# Mutating a nanobody against outer membrane porin F

The starting design is a 125-residue nanobody that sits against outer membrane porin F from Moraxellaceae, possibly a single domain of it, mainly through its CDR3 loop.

Target: MLFDTDKSVVKSQYHDKIKEAADFLASHPNATVVIEGHTDSRASEPYNQALSERRANAVRNVLIKNYGVNPDIITAEGHGELRPIASNNTAEGRQQNRRVVAVFTY

Starting nanobody: QVQLQESGGGLVQAGGSLRLSCAASGRTSSRSADGWFRQAPGKEREFVATIYLSNGSTYYTDSVKGRFTISRDNAKNTVYLQMNSLKPDDTAVYYCAAYDSVEDDEGLGLTLMYWGQGTQVTVSS

Co-folded model of the target and the binder:
Amino acid sequence: MLFDTDKSVVKSQYHDKIKEAADFLASHPNATVVIEGHTDSRASEPYNQALSERRANAVRNVLIKNYGVNPDIITAEGHGELRPIASNNTAEGRQQNRRVVAVFTY
Amino acid sequence: QVQLQESGGGLVQAGGSLRLSCAASGRTSSRSADGWFRQAPGKEREFVATIYLSNGSTYYTDSVKGRFTISRDNAKNTVYLQMNSLKPDDTAVYYCAAYDSVEDDEGLGLTLMYWGQGTQVTVSS
Repeated sequence: MLFDTDKSVVKSQYHDKIKEAADFLASHPNATVVIEGHTDSRASEPYNQALSERRANAVRNVLIKNYGVNPDIITAEGHGELRPIASNNTAEGRQQNRRVVAVFTY
Repeated sequence: QVQLQESGGGLVQAGGSLRLSCAASGRTSSRSADGWFRQAPGKEREFVATIYLSNGSTYYTDSVKGRFTISRDNAKNTVYLQMNSLKPDDTAVYYCAAYDSVEDDEGLGLTLMYWGQGTQVTVSS
């Protein structure tokens, strides 16, 4: 889970990857980023849409608040289960679909 | 940082074939997957195919299943998209993507996705 019990603290195992994203943005001054949330297909579409939006916003907030990313170059979107990149019929594929993705334009 | 360069685009008649290539350079040790996306004029970018580096499994959007094949040459750090039976609707700029992911202990991935600059594919009737 991206949040510890406090819900506002991103797990430490993500800190290096999030810092890598912030460093990329700092080294590419014309870059923008969309934070996309995604789920597997095992819950209802409305539930998954809401979950994916929360996940995307959580990562966006950490980038802004903890790493100083300019809010004007970073947006957050949830896509629920509707944009799979792997099969939802296997545990491995569902794992690949459960993701928050920083999508850079640069 | 990962740098991606697509090649192999061009003009082809409907029913024809093209093979796109995407060479990657830079950091590759945390790379979990490669993919292809495409964007036709006036449309949103859409997912085409993914190949996972860990086990070679592949996934395709429905409109290309059976016609397109994604593959990878690990020695060359290069991903390919073989496009057969091309249709005018396949006309788009094709972008390769590299996925750089970490998973937590509860199975949620955090992924950085990098794009190439794109290569134009035009399918004439």

Numbering is sequential along each chain, without antibody conventions. Binder residues 109 to 113 pair backbone to backbone with the target's edge from Arg98 to Phe104, while CDR3 side chains reach a neighboring helix. CDR2 and part of the framework meet the target loop around Ile85.

All structures and binding effects here are computed, not measured. Each variant is compared with the baseline, the best design so far.

## 1. Leu112 to Arg

Problem: What does arginine do at this CDR3 position?

Solution: Predicted affinity falls sharply. Leucine rests against target Lys17, Glu20, Ala21 and Phe104, whereas the arginine variant has no reliable pose. A long, charged side chain probably suits this partly nonpolar site poorly.

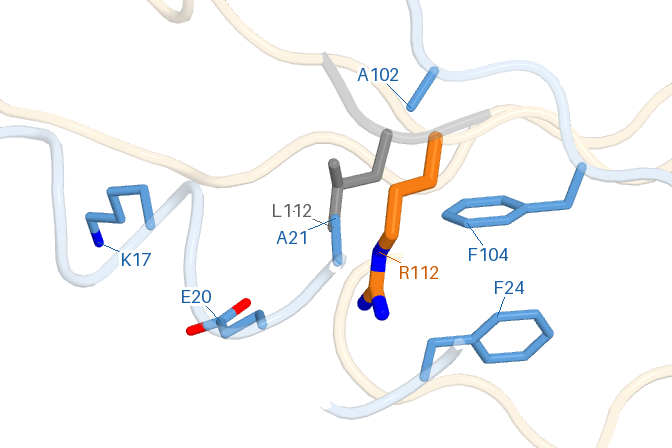
Leu112 to Arg near target Lys17, Glu20, Ala21 and Phe104, with the old side chain gray, the new orange and the target blue. Throughout, dashed lines are the polar contacts of just the one model drawn; the text follows the consensus of the predictions, so the two can differ.

## 2. Ser101 to Asp

Problem: How does an added negative charge in CDR3 fare?

Solution: The mutation is computed to be unfavorable. Serine grazes target Lys17; aspartate finds no lasting partner. Binder Asp100 loses its salt bridge to Lys17, perhaps disturbed by the adjacent charge, and binder Leu108 leaves target Leu2.

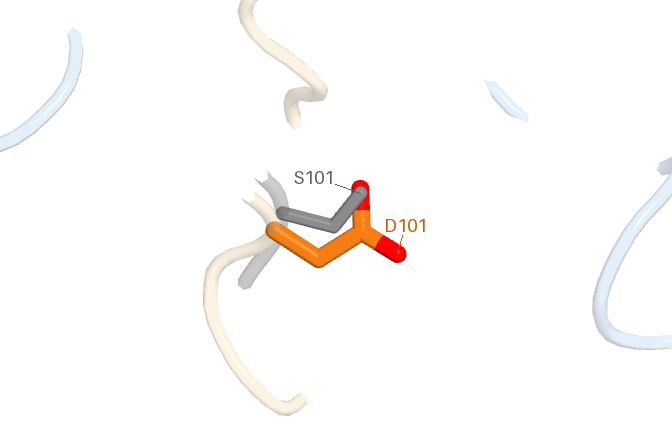
Ser101 to Asp, with no target residue close enough to draw.

## 3. Glu103 to Asn

Problem: What follows when a CDR3 acid becomes a shorter amide?

Solution: Predicted affinity increases. Either residue hydrogen-bonds to target Gln95, so that contact apparently needs no charge. Binder Thr50 also gains a hydrogen bond to the backbone of target Ile85. Asn103 joins the baseline.

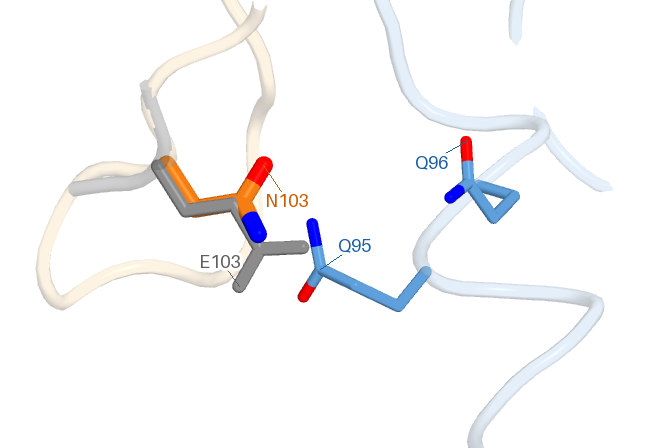
Glu103 to Asn beside target Gln95 and Gln96.

## 4. Asp100 to Ala

Problem: What is the effect of alanine here in CDR3?

Solution: Predicted affinity decreases steeply. Aspartate forms a salt bridge with target Lys17, which seems to outweigh its closeness to negatively charged target Glu20. Alanine holds no contact, and binder Ser30, Thr50 and Asp104 also lose polar links.

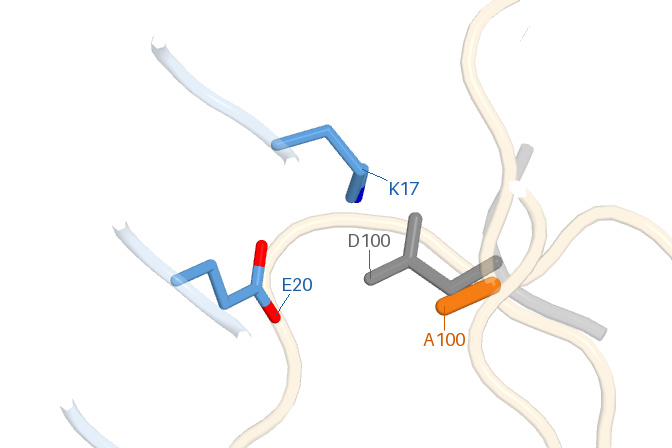
Asp100 to Ala near target Lys17 and Glu20.

## 5. Asn103 to Tyr

Problem: How does an aromatic ring compare at this CDR3 position?

Solution: Predicted affinity is essentially unchanged. Tyrosine lies against target Gln95 instead of hydrogen-bonding to it, and binder Gly107 loses its backbone bonds to target Gln95 and Arg98. The new packing may offset these losses. Asn103 stays.

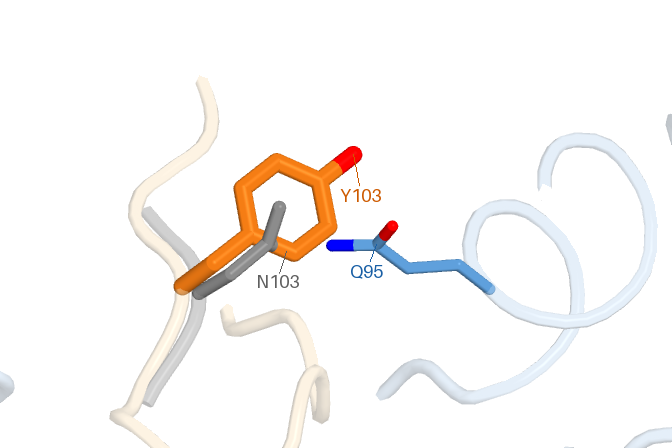
Asn103 to Tyr beside target Gln95.

## 6. Gly109 to Pro

Problem: What happens when this CDR3 glycine becomes proline?

Solution: The change is computed to be strongly unfavorable. Glycine pairs with the backbone of target Arg98 and Val100; proline keeps only the Val100 link. Its missing amide hydrogen likely breaks the pairing, and binder contacts with target Ile85 and Lys11 also suffer.

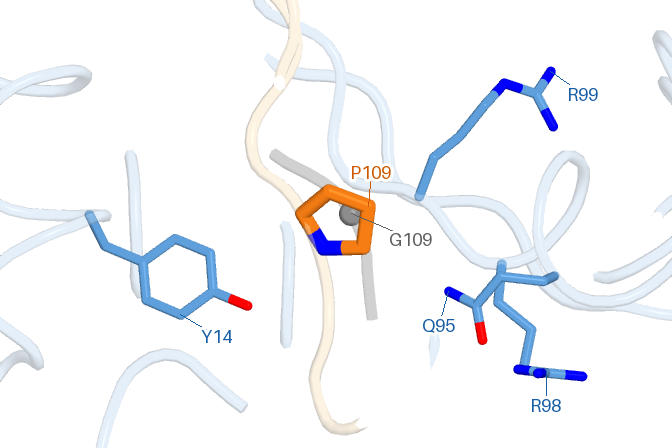
Gly109 to Pro near target Arg98 and Arg99.

## 7. Asp100 to Val

Problem: How does a branched, nonpolar residue fare here in CDR3?

Solution: Predicted affinity falls. Like alanine, valine gives up the salt bridge to target Lys17, and binder Ser30 loses its hydrogen bond to that lysine. Binder Leu108 gains a backbone bond to target Leu2, possibly softening the loss.

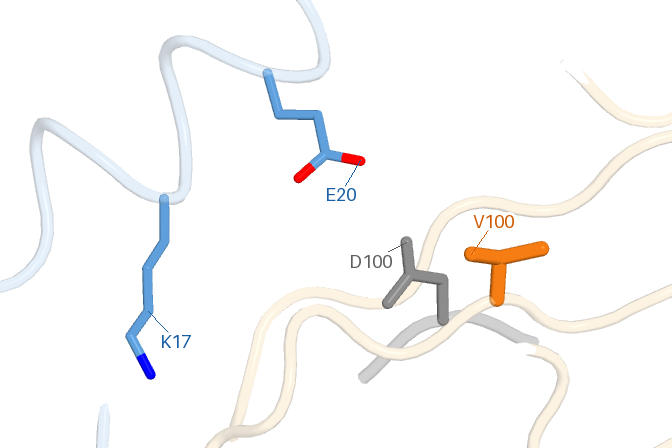
Asp100 to Val near target Lys17 and Glu20.

## 8. Gly109 to Glu

Problem: What does a long acidic side chain do here in CDR3?

Solution: Predicted affinity decreases. The backbone pairing survives and glutamate touches target Arg99, but forms no salt bridge. Binder Thr50 loses its bond to target Ile85, suggesting that the added bulk or charge shifts the fit.

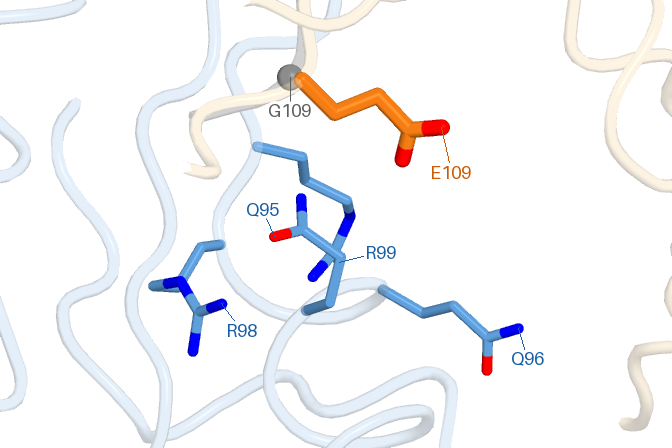
Gly109 to Glu near target Arg98 and Arg99.

## 9. Tyr59 to Leu

Problem: What follows when this CDR2 ring becomes leucine?

Solution: Predicted affinity falls substantially. Tyrosine covers target Pro84 through Ser87, while leucine reaches only Ile85. Binder Phe47 and Thr50 lose Ile85, and binder Glu44 loses its salt bridge to target Arg83. The broad ring appears to support this whole patch.

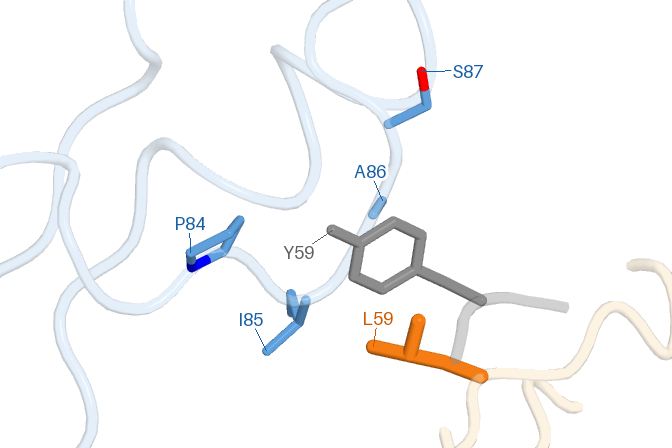
Tyr59 to Leu beside target Pro84, Ile85, Ala86 and Ser87.

## 10. Gly107 to Asp

Problem: How does aspartate compare with this CDR3 glycine?

Solution: The mutation is computed to be about neutral. Aspartate touches target Met1 and adds a salt bridge to target Arg98, keeping the backbone bond there but not to Gln95. Binder Asp105 loses its bridge to target Lys11, so gains and losses may cancel. Gly107 stays.

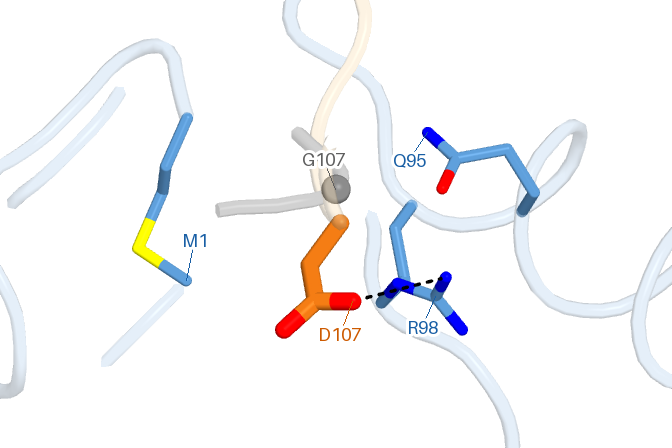
Gly107 to Asp among target Met1, Gln95 and Arg98.

## 11. Tyr99 to Phe

Problem: What does removing this CDR3 hydroxyl do?

Solution: The mutation is computed to be favorable. Both rings contact target Ile85, a nonpolar partner that plausibly prefers phenylalanine. Binder Trp115 also gains a hydrogen bond to the backbone of target Phe104. Phe99 is carried forward.

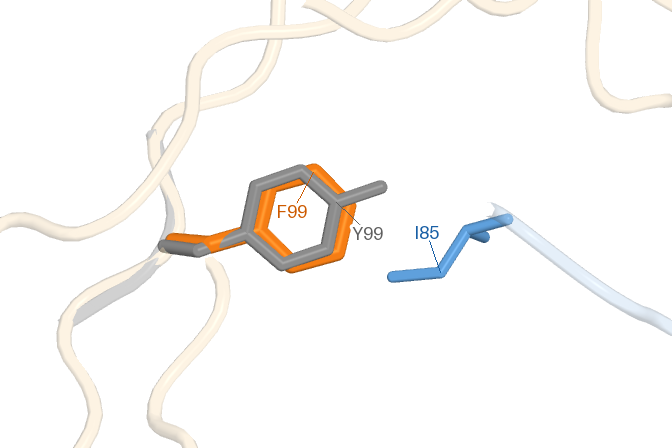
Tyr99 to Phe beside target Ile85.

## 12. Leu112 to Phe

Problem: How does a larger hydrophobic residue fare here in CDR3?

Solution: Predicted affinity decreases. Phenylalanine keeps leucine's partners and adds target Ala102, but binder Trp115 loses hydrogen bonds to target Phe104 and Tyr106. The ring may push the end of the loop out of place.

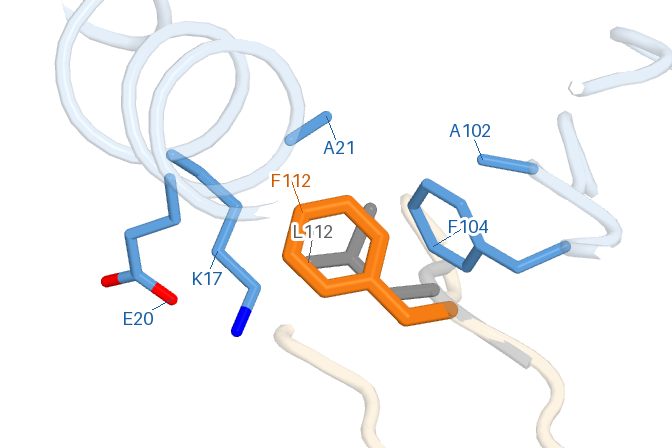
Leu112 to Phe among target Lys17, Glu20, Ala21, Ala102 and Phe104.

## 13. Phe99 to Gln

Problem: What happens with a polar side chain here in CDR3?

Solution: The change is computed to be unfavorable. Glutamine only brushes target Ile85, where the ring packed, and binder Thr50, Tyr59 and Trp115 each lose a contact. Nonpolar cover for Ile85 seems to matter.

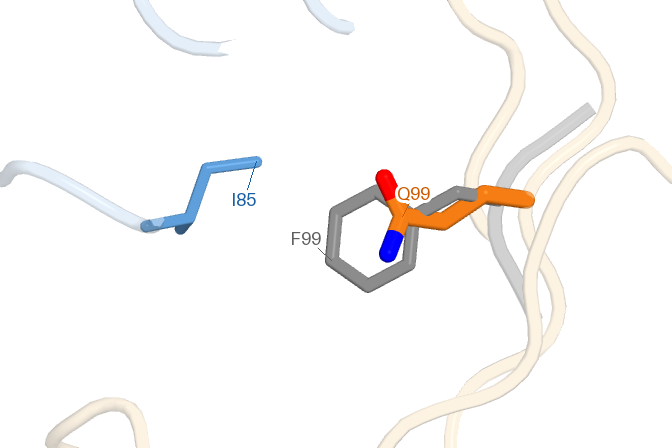
Phe99 to Gln beside target Ile85.

## 14. Tyr52 to Asn

Problem: How does a small amide compare with this CDR2 ring?

Solution: Predicted affinity rises. Both residues hydrogen-bond to and lie against target Gln96, so the contacts do not explain the gain. Asn52 enters the baseline.

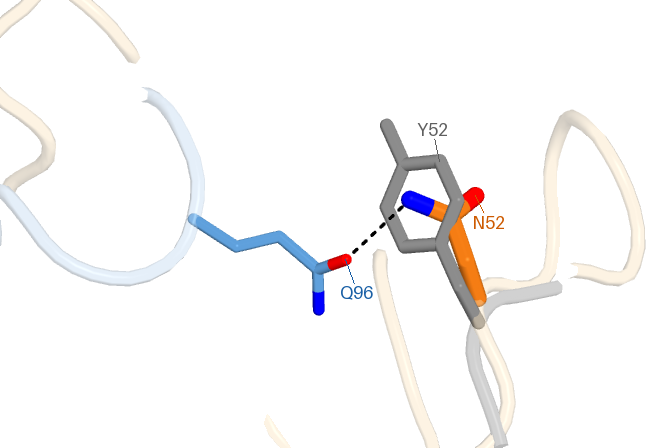
Tyr52 to Asn beside target Gln96.

## 15. Tyr114 to Gly

Problem: What is the effect of removing this CDR3 side chain?

Solution: Predicted affinity decreases greatly. Tyrosine nestles against target Phe24 and Phe104; glycine keeps no stable contact, and binder Leu110 parts from target Val59. Lost aromatic packing and a looser backbone are likely causes.

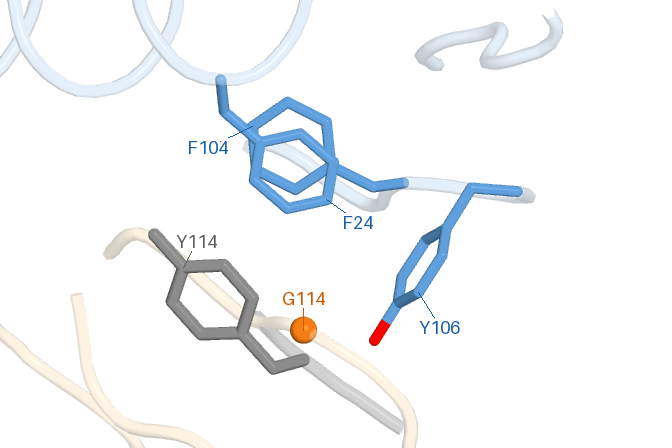
Tyr114 to Gly near target Phe24, Phe104 and Tyr106.

## 16. Gly109 to Ala

Problem: What does adding a methyl group do here in CDR3?

Solution: Predicted affinity holds steady. Alanine preserves the pairing with target Arg98 and Val100 and touches Arg99. Together with proline and glutamate, this suggests a need for a small residue with a free backbone NH. Gly109 stays.

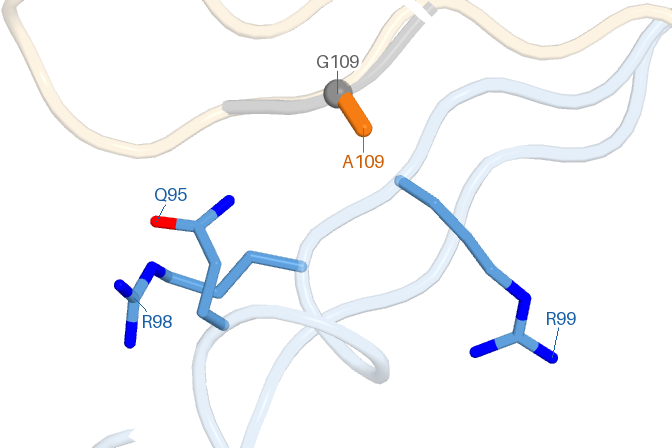
Gly109 to Ala near target Arg98 and Arg99.

## 17. Gly107 to Pro

Problem: How does proline fare at this CDR3 position?

Solution: Predicted affinity falls. Packing against target Met1 and Gln95 replaces glycine's backbone bonds to Gln95 and Arg98. Binder Asp104 and Asp105 lose target Tyr14 and Lys11, respectively. Since aspartate is tolerated, proline's rigidity may be what disturbs the loop.

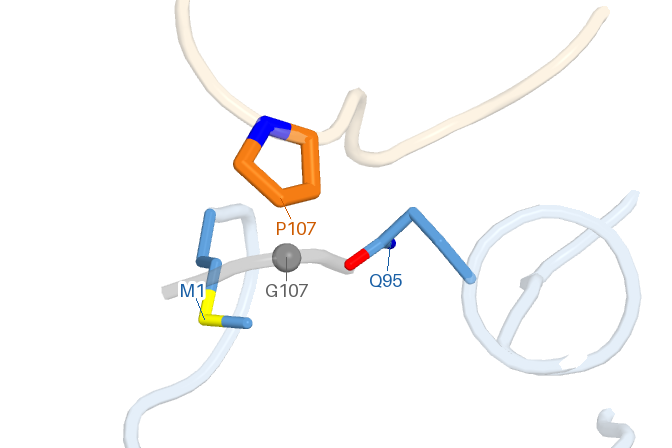
Gly107 to Pro near target Met1 and Gln95, with the old binder laid onto the new pose.

## What this target wants

The best design combines Glu103 to Asn, Tyr99 to Phe and Tyr52 to Asn. Its predicted affinity is far above the starting design's, and its interface is modelled with confidence.

Final nanobody: QVQLQESGGGLVQAGGSLRLSCAASGRTSSRSADGWFRQAPGKEREFVATINLSNGSTYYTDSVKGRFTISRDNAKNTVYLQMNSLKPDDTAVYYCAAFDSVNDDEGLGLTLMYWGQGTQVTVSS

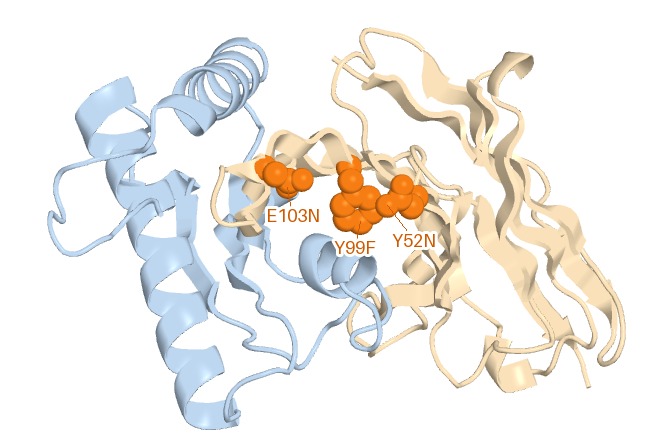
The final complex, with the target pale blue, the binder pale orange and side chains that differ from the start as orange spheres.

The predictions favor a CDR3 that pairs with the target's backbone from Arg98 to Ala102, with glycine or alanine at binder position 109. Alongside it, they favor leucine at 112 against the target helix, tyrosine at 114 against target Phe24 and Phe104, and aspartate at 100 facing target Lys17. Binder Leu108 and Leu110 also pack extensively, though neither is varied here.

At the target's Ile85 loop, the predictions favor rings: the binder's Tyr59 and Phe99. Near target Gln95 and Gln96, they favor neutral residues, with asparagine or tyrosine at binder position 103 and asparagine at 52.

They disfavor proline at binder positions 107 and 109, acids at 101 and 109, arginine or phenylalanine at 112, and giving up the charge at 100 or the rings at 59, 99 and 114.